The target is a methylated-DNA-[protein]-cysteine S-methyltransferase family protein from Corallococcus.

Target sequence: MAAKKPAAKPLPFSDSVMKQVRSIPRGEVRSYAQVAIYAGRPGAARGVGRELKHLPGQATQVPWWRVIRSDGTLAPPVAHEQARRLRAEGVTVDERGQVFRVVVKKDG

Starting minibinder sequence: SMTYFEAEDILDERAEKLLSEEDADKVMDEYHRLYLEGGKPEDLVEIGLAEIERLAKERAARQ

The two are predicted to dock like this:
Amino acid sequence: MAAKKPAAKPLPFSDSVMKQVRSIPRGEVRSYAQVAIYAGRPGAARGVGRELKHLPGQATQVPWWRVIRSDGTLAPPVAHEQARRLRAEGVTVDERGQVFRVVVKKDG
Amino acid sequence: SMTYFEAEDILDERAEKLLSEEDADKVMDEYHRLYLEGGKPEDLVEIGLAEIERLAKERAARQ
Repeated sequence: MAAKKPAAKPLPFSDSVMKQVRSIPRGEVRSYAQVAIYAGRPGAARGVGRELKHLPGQATQVPWWRVIRSDGTLAPPVAHEQARRLRAEGVTVDERGQVFRVVVKKDG
Repeated sequence: SMTYFEAEDILDERAEKLLSEEDADKVMDEYHRLYLEGGKPEDLVEIGLAEIERLAKERAARQ
């Protein structure tokens, strides 16, 4: 029973990342580093970024817009769309010049 | 013509292969910062690759 691809593999990192991102509740955010930890690969924040950067503009239910950089800034190519989606979920996104930054604060 | 993500991918892959996690993070944070300040991906990838090679040589020389 041979195929062009490996016959079996552990849960791929990509699938693990998507699973973790799907679990982020509406109105919450996680950093790429947090997603990497939860996906079982601490230190792979940059790899999480790779897995997610092709989702904007696609028909997907993966809430990629809920993943941000640790300093709160948004990835420039998708910042306008990401900010729009986050604001629709009640997340405050500050915009100064061309820099979009999520403001984490208590409402109440 | 090079996009932010294309340049990021090139730098990230190279830094991951050659640098400590700490140095790779620094290179990638600097790339992001320079882009937000108006840098062009094509220019920033060249700058970043040179920095990665420099840091990699320093690391090898210390071993």

Nothing here is measured: the structures and the effects on binding are all computed predictions.

Let's talk about Met28Gln, a swap in the binder's second helix, where methionine rests against the target's Arg46. It is predicted to help binding. Glutamine keeps that contact, so the contacts alone don't explain the gain, though a polar amide may be a better neighbor for a charged arginine. This mutant becomes the reference, the design that the next swap is made in and compared with.

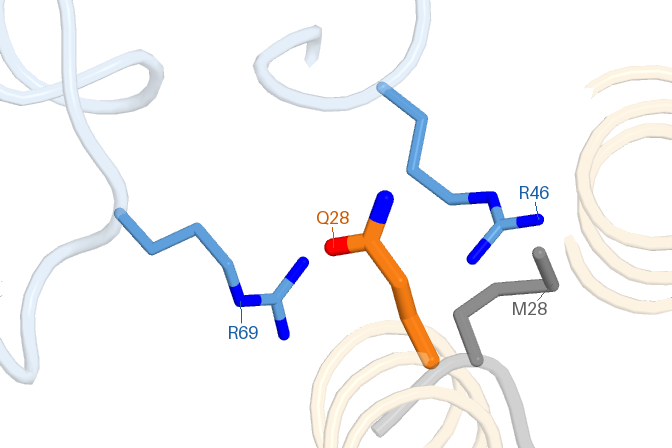
Met28Gln, with the old side chain in gray, the new one in orange and the target's Arg46 and Arg69 in blue. Dashes in these pictures mark polar contacts in a single prediction; the text goes by what most predictions agree on, which may be fewer bonds.

Asp9Gln replaces a first-helix aspartate that forms a salt bridge with the target's Lys53. Predicted affinity falls sharply relative to the reference, and the binder has no reliable placement on the target. Glutamine is longer and uncharged, so losing the pairing with lysine is a plausible cause. Asp9 stays.

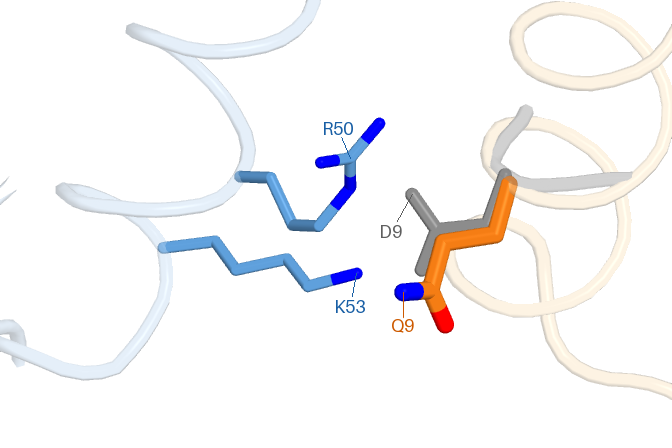
Asp9Gln, overlaid on the earlier design's pose, with the target's Arg50 and Lys53.

Asp25Asn changes a second-helix aspartate that pairs with the target's Arg46 in the starting design but has no consistent partner in the reference. In this mutant, the binder's modelled hold on the target is stronger. Asparagine hydrogen bonds to the target's Arg46 and to the backbone of Gly43. Its amide can donate hydrogen bonds as well as accept them, which probably suits this spot better than a carboxylate does. Asn25 joins Gln28 in the reference.

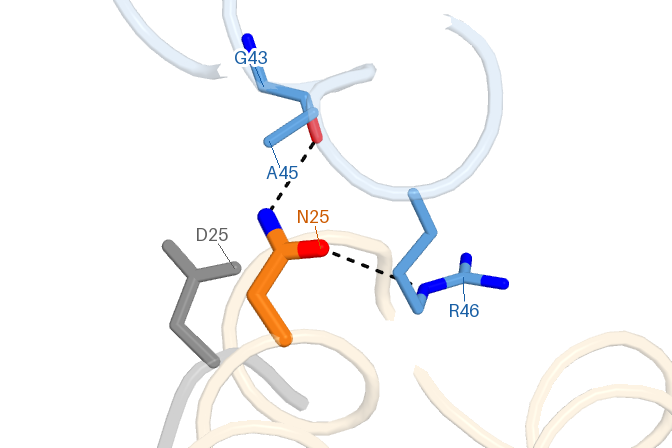
Asp25Asn beside the target's Gly43, Ala45 and Arg46.

Tyr4Phe/Asp29His alters a first-helix tyrosine that lies against the target's Pro76 and Pro77, and a second-helix aspartate that bridges to the target's Arg69. As far as predicted binding goes, the pair is highly detrimental, and no dependable complex emerges. One swap removes a hydroxyl and the other a negative charge. Either could be responsible, and neither is kept.

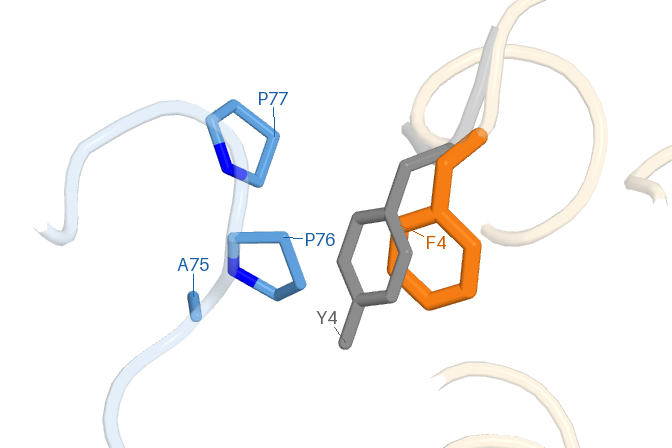
Tyr4Phe, overlaid on the earlier design's pose, with the target's Ala75, Pro76 and Pro77.

Asp29Asn changes only the aspartate paired with the target's Arg69, preserving its size while removing its charge. Against the reference, this mutant loses on predicted affinity. Asparagine still reaches Arg69, but through a hydrogen bond in place of the salt bridge. The charge itself seems to matter, and Asp29 remains.

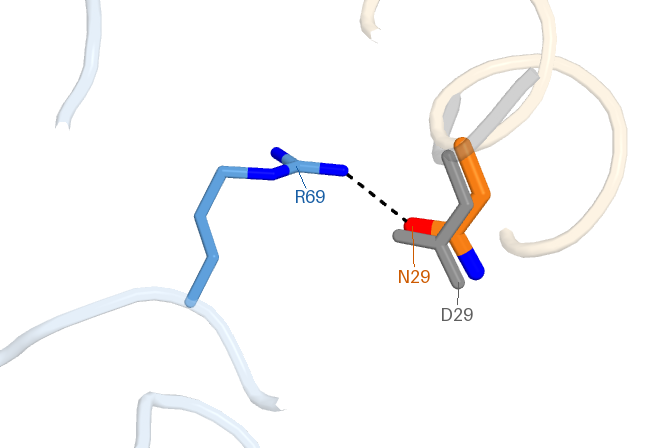
Asp29Asn next to the target's Arg69.

Glu8Arg/Glu16Asp acts on the first helix, where Glu8 forms a salt bridge with the target's Lys53 and Glu16 with its Arg46 and Arg50. With these swaps, the complex is predicted to form more readily, and both enter the reference.

Asp16 keeps the arginine bridges with a shorter side chain, which may cost less flexibility on binding. Arg8 sits near the target's Arg69, a meeting of like charges that would normally be unfavorable. Elsewhere, the binder's Gln28 gains a hydrogen bond to Arg69 and its Leu36 meets the target's Pro76, while the binder's Asp12 loses its bridge to Arg50 and its Ala24 eases off Arg46. Neither swap can be credited on its own.

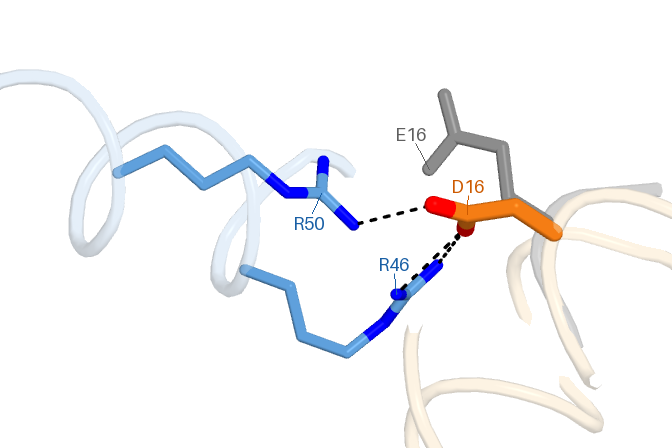
Glu16Asp with the target's Arg46 and Arg50.

Now consider Phe5Glu/Gln28Met. In the first helix, Phe5 nestles against the target's Ala75, Pro77 and Val78, while the binder's Gln28 leans on the target's Arg46 and hydrogen bonds to Arg69. The pair is predicted to hurt binding badly and is dropped. Glu5 touches only Pro77, and Met28 keeps the Arg46 contact without the hydrogen bond. A charge probably fits poorly on that nonpolar loop, but this mutant also undoes an earlier gain, so the blame can't be divided.

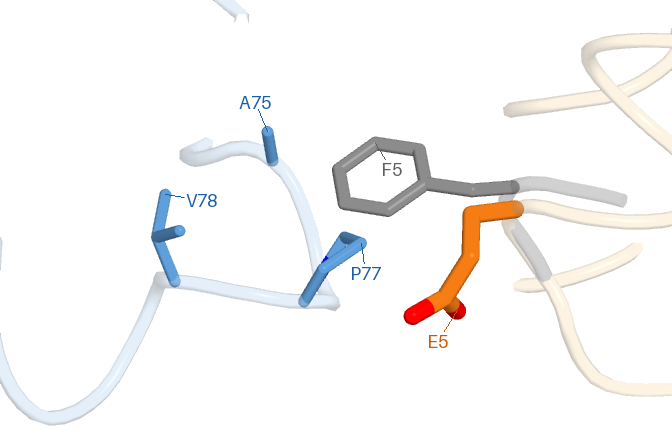
Phe5Glu beside the target's Ala75, Pro77 and Val78.

Asp16Asn/Asp29Ser neutralizes the aspartate that bridges to the target's Arg46 and Arg50, along with the one that bridges to its Arg69. Computed affinity decreases steeply, so the reference stands. The binder adopts a different pose, with Asn16 against the target's Ile37 and Ser29 lacking a lasting partner. Together, these acids likely help position the binder over the arginines.

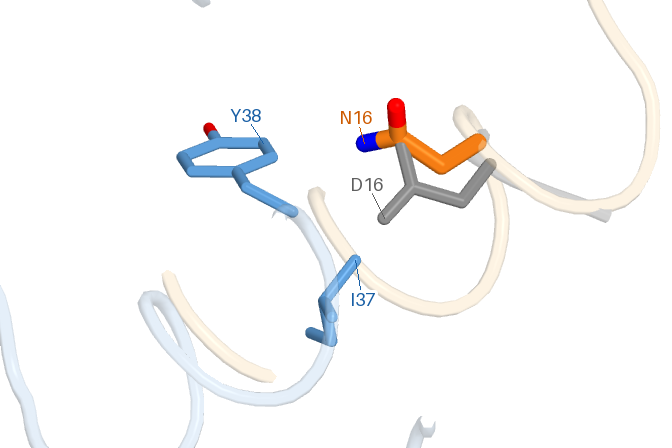
Asp16Asn, with the old binder overlaid on the new pose, near the target's Ile37 and Tyr38.

Asp12Trp/Tyr35Met replaces a first-helix aspartate paired with the target's Arg46, and a second-helix tyrosine that rests on the target's Pro76 and Gln98 and makes a backbone hydrogen bond with Gln98. The binder's predicted hold is far weaker, with no convincing bound arrangement. A bulky indole in place of an acid and the loss of the tyrosine ring could each contribute. Neither swap carries forward.

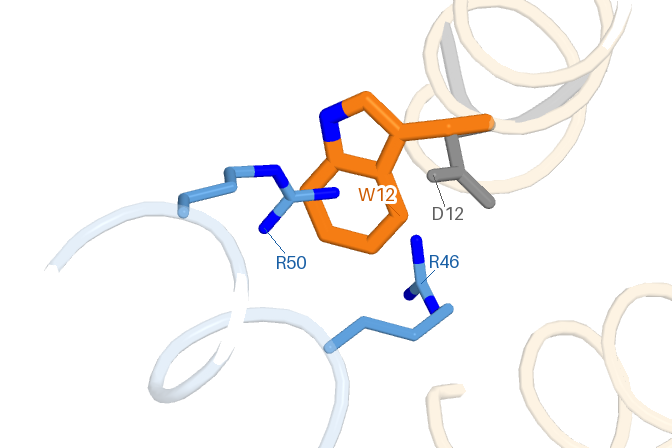
Asp12Trp, overlaid on the earlier design's pose, with the target's Arg46 and Arg50.

Tyr35Met alone removes the ring lying on the target's Pro76 and Gln98 while leaving the binder's Asp12 intact. For modelled binding, it is strongly detrimental. Methionine finds no stable contact and the binder shifts: its Tyr4 leaves the target's Pro76 and Pro77, and its Phe5 leaves Ala75. New contacts from the binder's Asp9 and Asp16 to the target's arginines don't compensate. The broad, rigid ring appears to brace this end of the interface, and Tyr35 stays.

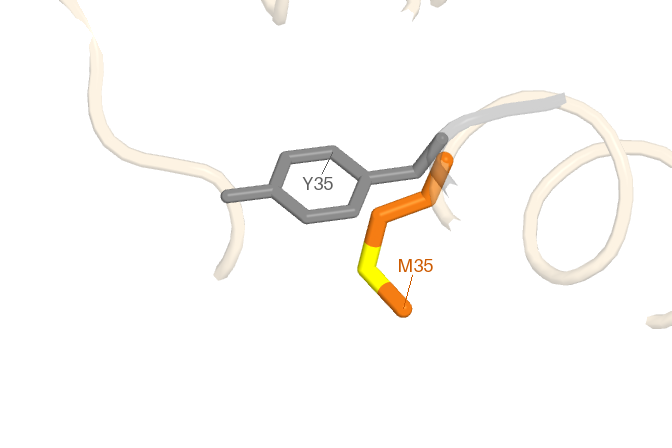
Tyr35Met, with the old binder overlaid on the new pose and no target residue close enough to draw.

Glu37Ala trims a second-helix glutamate that has no regular contact with the target. This mutant roughly ties with the reference on predicted affinity. Alanine has no partner either, which likely explains the indifference, although the binder's Glu21 picks up a contact with the target's Ala44. The reference keeps Glu37.

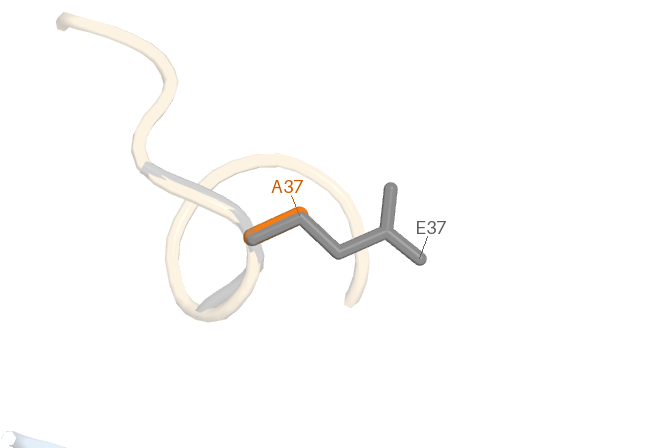
Glu37Ala, with no target residue near enough to be shown.

Tyr4Phe/His32Gln changes the tyrosine on the target's Pro76 and Pro77, plus a second-helix histidine that lies against the target's Arg69 and hydrogen bonds to Thr73. After these swaps, the complex is expected to form much less readily, and its geometry is uncertain. Both mutants containing Tyr4Phe fare poorly, which casts suspicion on losing the hydroxyl, but each also changes another interface residue. Tyr4 and His32 are retained.

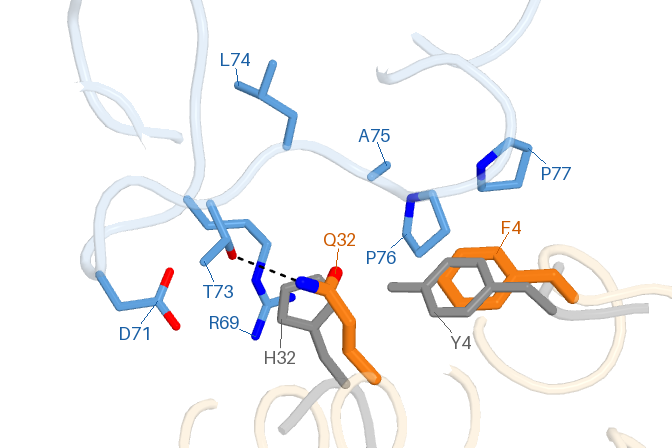
His32Gln and Tyr4Phe among target residues including Arg69, Thr73, Pro76 and Pro77.

Let's look at Asn25Gln/Tyr35Gln. The binder's Asn25 hydrogen bonds to the target's Gly43 backbone and Arg46, and its Tyr35 covers the target's Pro76 and Gln98. The pair is predicted to hurt binding severely, leaving no trustworthy pose, and is set aside. Losing the ring could be enough, given Tyr35Met, so the effect of a longer amide at position 25 stays unknown.

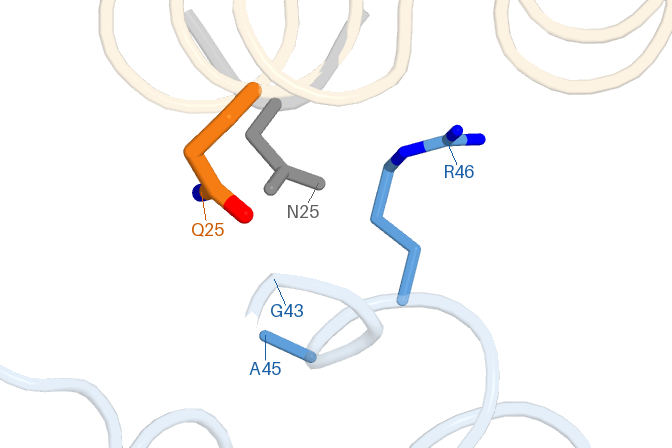
Asn25Gln, overlaid on the earlier design's pose, with the target's Gly43, Ala45 and Arg46.

Asp12Tyr puts an aromatic ring in place of an aspartate bridging to the target's Arg46. Predicted affinity drops far below that of the reference. Tyrosine lies against the target's Arg46 and Arg50, but the salt bridge is gone, as is the hydrogen bond from the binder's Gln28 to the target's Arg69. Packing seems a poor substitute for charge pairing here, and the swap is discarded.

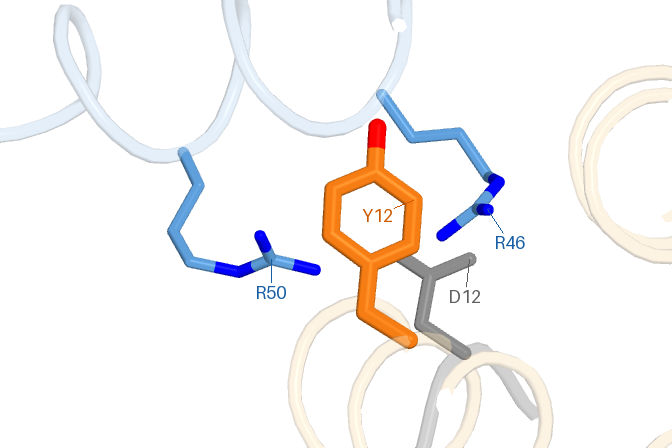
Asp12Tyr beside the target's Arg46 and Arg50.

Asp16Ala removes the carboxylate that engages the target's Arg46 and Arg50. In this mutant, the binder's computed grip is much weaker. Alanine only grazes Arg46, the binder shifts, and its Phe5 loses touch with the target's Ala75. That suggests the acid anchors the first helix, with effects well beyond its own neighbors. Asp16 stays.

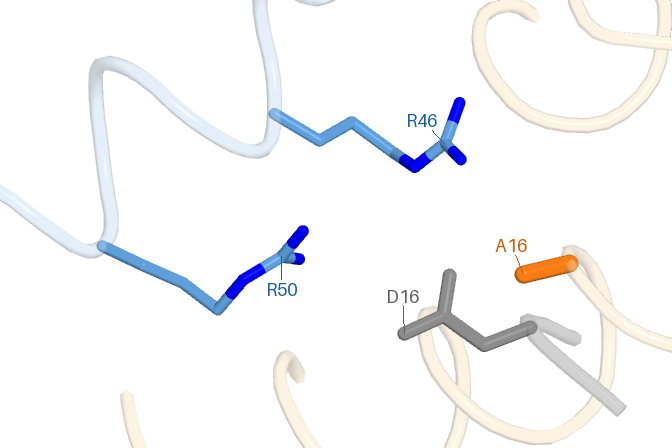
Asp16Ala with the target's Arg46 and Arg50.

Ala24Ser adds a hydroxyl to a second-helix alanine that just brushes the target's Arg46. Where predicted binding is concerned, the swap is very detrimental and is not kept. Serine both touches and hydrogen bonds to Arg46, while the binder's Phe5 slips off the target's Ala75. These contacts don't readily explain so large a loss, though serine's lower preference for helices might play a part.

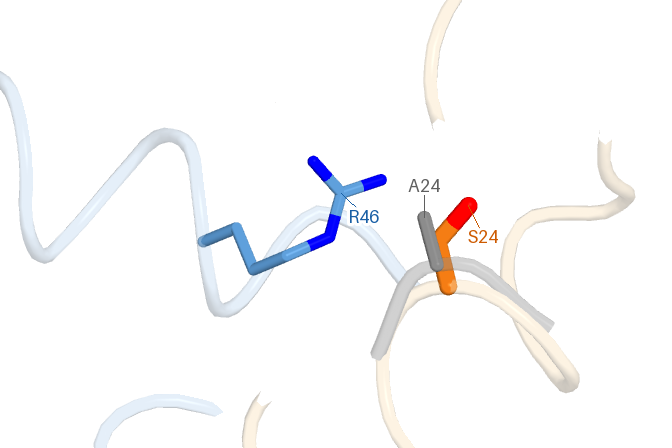
Ala24Ser next to the target's Arg46.

Asp12Ser puts a small, neutral side chain where aspartate pairs with the target's Arg46. Against the reference, this mutant loses heavily on modelled affinity. Serine hydrogen bonds to the target's Arg46 and Arg50, but the binder's Phe5 loses the target's Ala75 and its Gln28 loses the bond to Arg69. With small serine and large tyrosine both faring badly, the missing charge is the likeliest common cause. Asp12 remains.

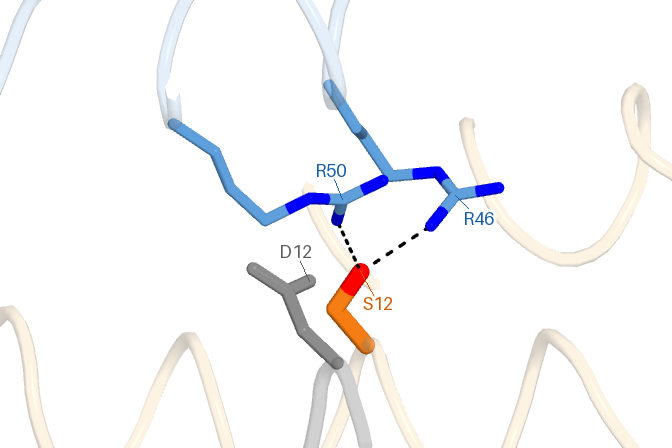
Asp12Ser near the target's Arg46 and Arg50.

Leu36Tyr enlarges a second-helix leucine tucked against the target's Thr73, Pro76 and Val99. With this swap, the complex is predicted to form far less readily, so leucine stays. Tyrosine keeps those contacts and adds a hydrogen bond to the backbone of the target's Leu74. The contacts therefore don't account for the result, although the ring may be too bulky for the space.

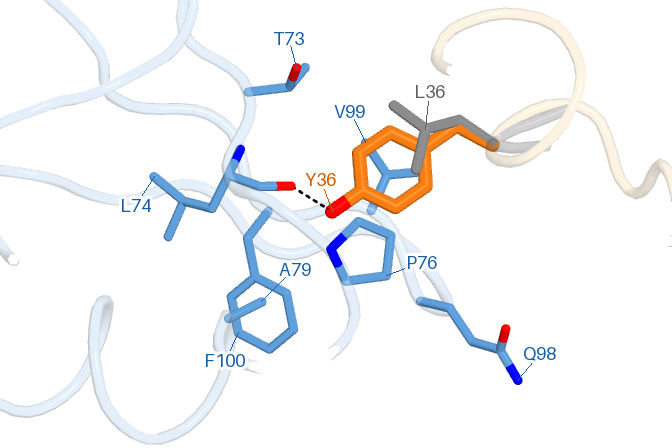
Leu36Tyr among target residues including Thr73, Leu74, Pro76 and Val99.

Let's turn to Leu55Lys, in the binder's third helix, where leucine makes no sustained contact with the target. It leaves predicted binding about the same. Lysine doesn't engage the target either, presumably because the position lies outside the interface. The reference keeps Leu55.

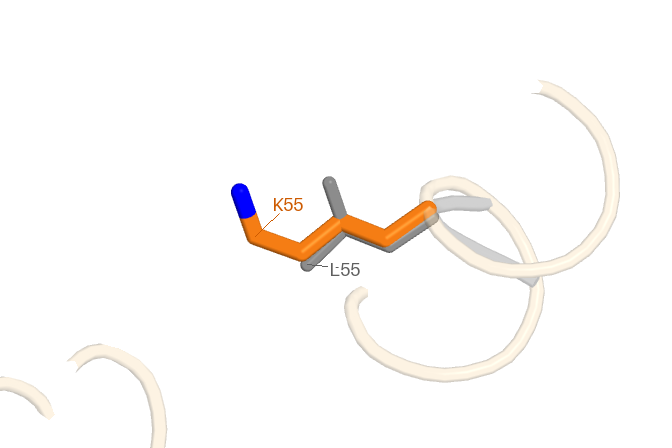
Leu55Lys, with no target residue close enough to appear.

The best design overall is Glu8Arg/Glu16Asp/Asp25Asn/Met28Gln. It is predicted to bind far better than the start, and its interface is modelled with confidence.

Final sequence: SMTYFEARDILDERADKLLSEEDANKVQDEYHRLYLEGGKPEDLVEIGLAEIERLAKERAARQ

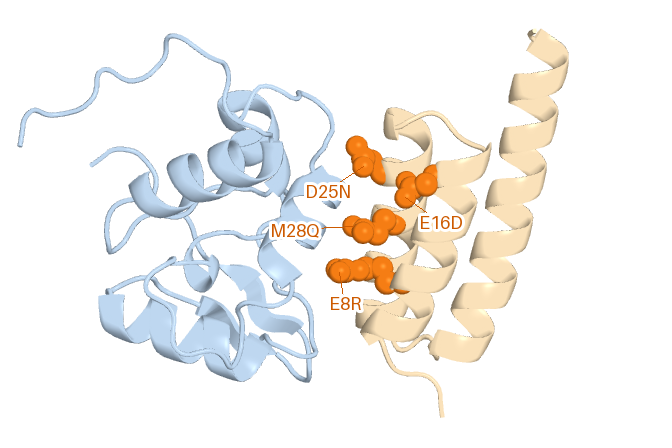
The whole final complex, with the target in pale blue, the binder in pale orange and the side chains that differ from the start as orange spheres.

Against this target, the predictions favor acids facing the arginines. The binder's Asp12 pairs with the target's Arg46, its Asp16 with Arg46 and Arg50, and its Asp29 with Arg69, while its Glu21 also bridges to Arg46. Neutral replacements at 12, 16 and 29 lower predicted affinity, even when they offer hydrogen bonds. Aspartate is also preferred to glutamine at position 9, although its bridge to the target's Lys53 is absent from the final model. Acid isn't preferred everywhere: binder positions 25 and 28 do well with neutral amides, asparagine reaching the target's Gly43 backbone and Arg46, and glutamine touching Arg46 and Arg69. The binder's Arg8 arrives together with Asp16, so it is no evidence that a positive charge helps.

Around the target's Pro76 and Pro77, the predictions favor close packing by the rings of the binder's Tyr4, Phe5 and Tyr35 and by its Leu36, with its His32 bonding to the target's Thr73 nearby. The case is clearest for Tyr35 and Leu36, since the others change only in pairs. Swaps away from the interface, at 37 and 55, make little difference. What the predictions discourage is neutralizing the anchoring acids, removing the ring at 35, or placing serine at 24 or tyrosine at 36, where a new hydrogen bond comes with much weaker predicted binding.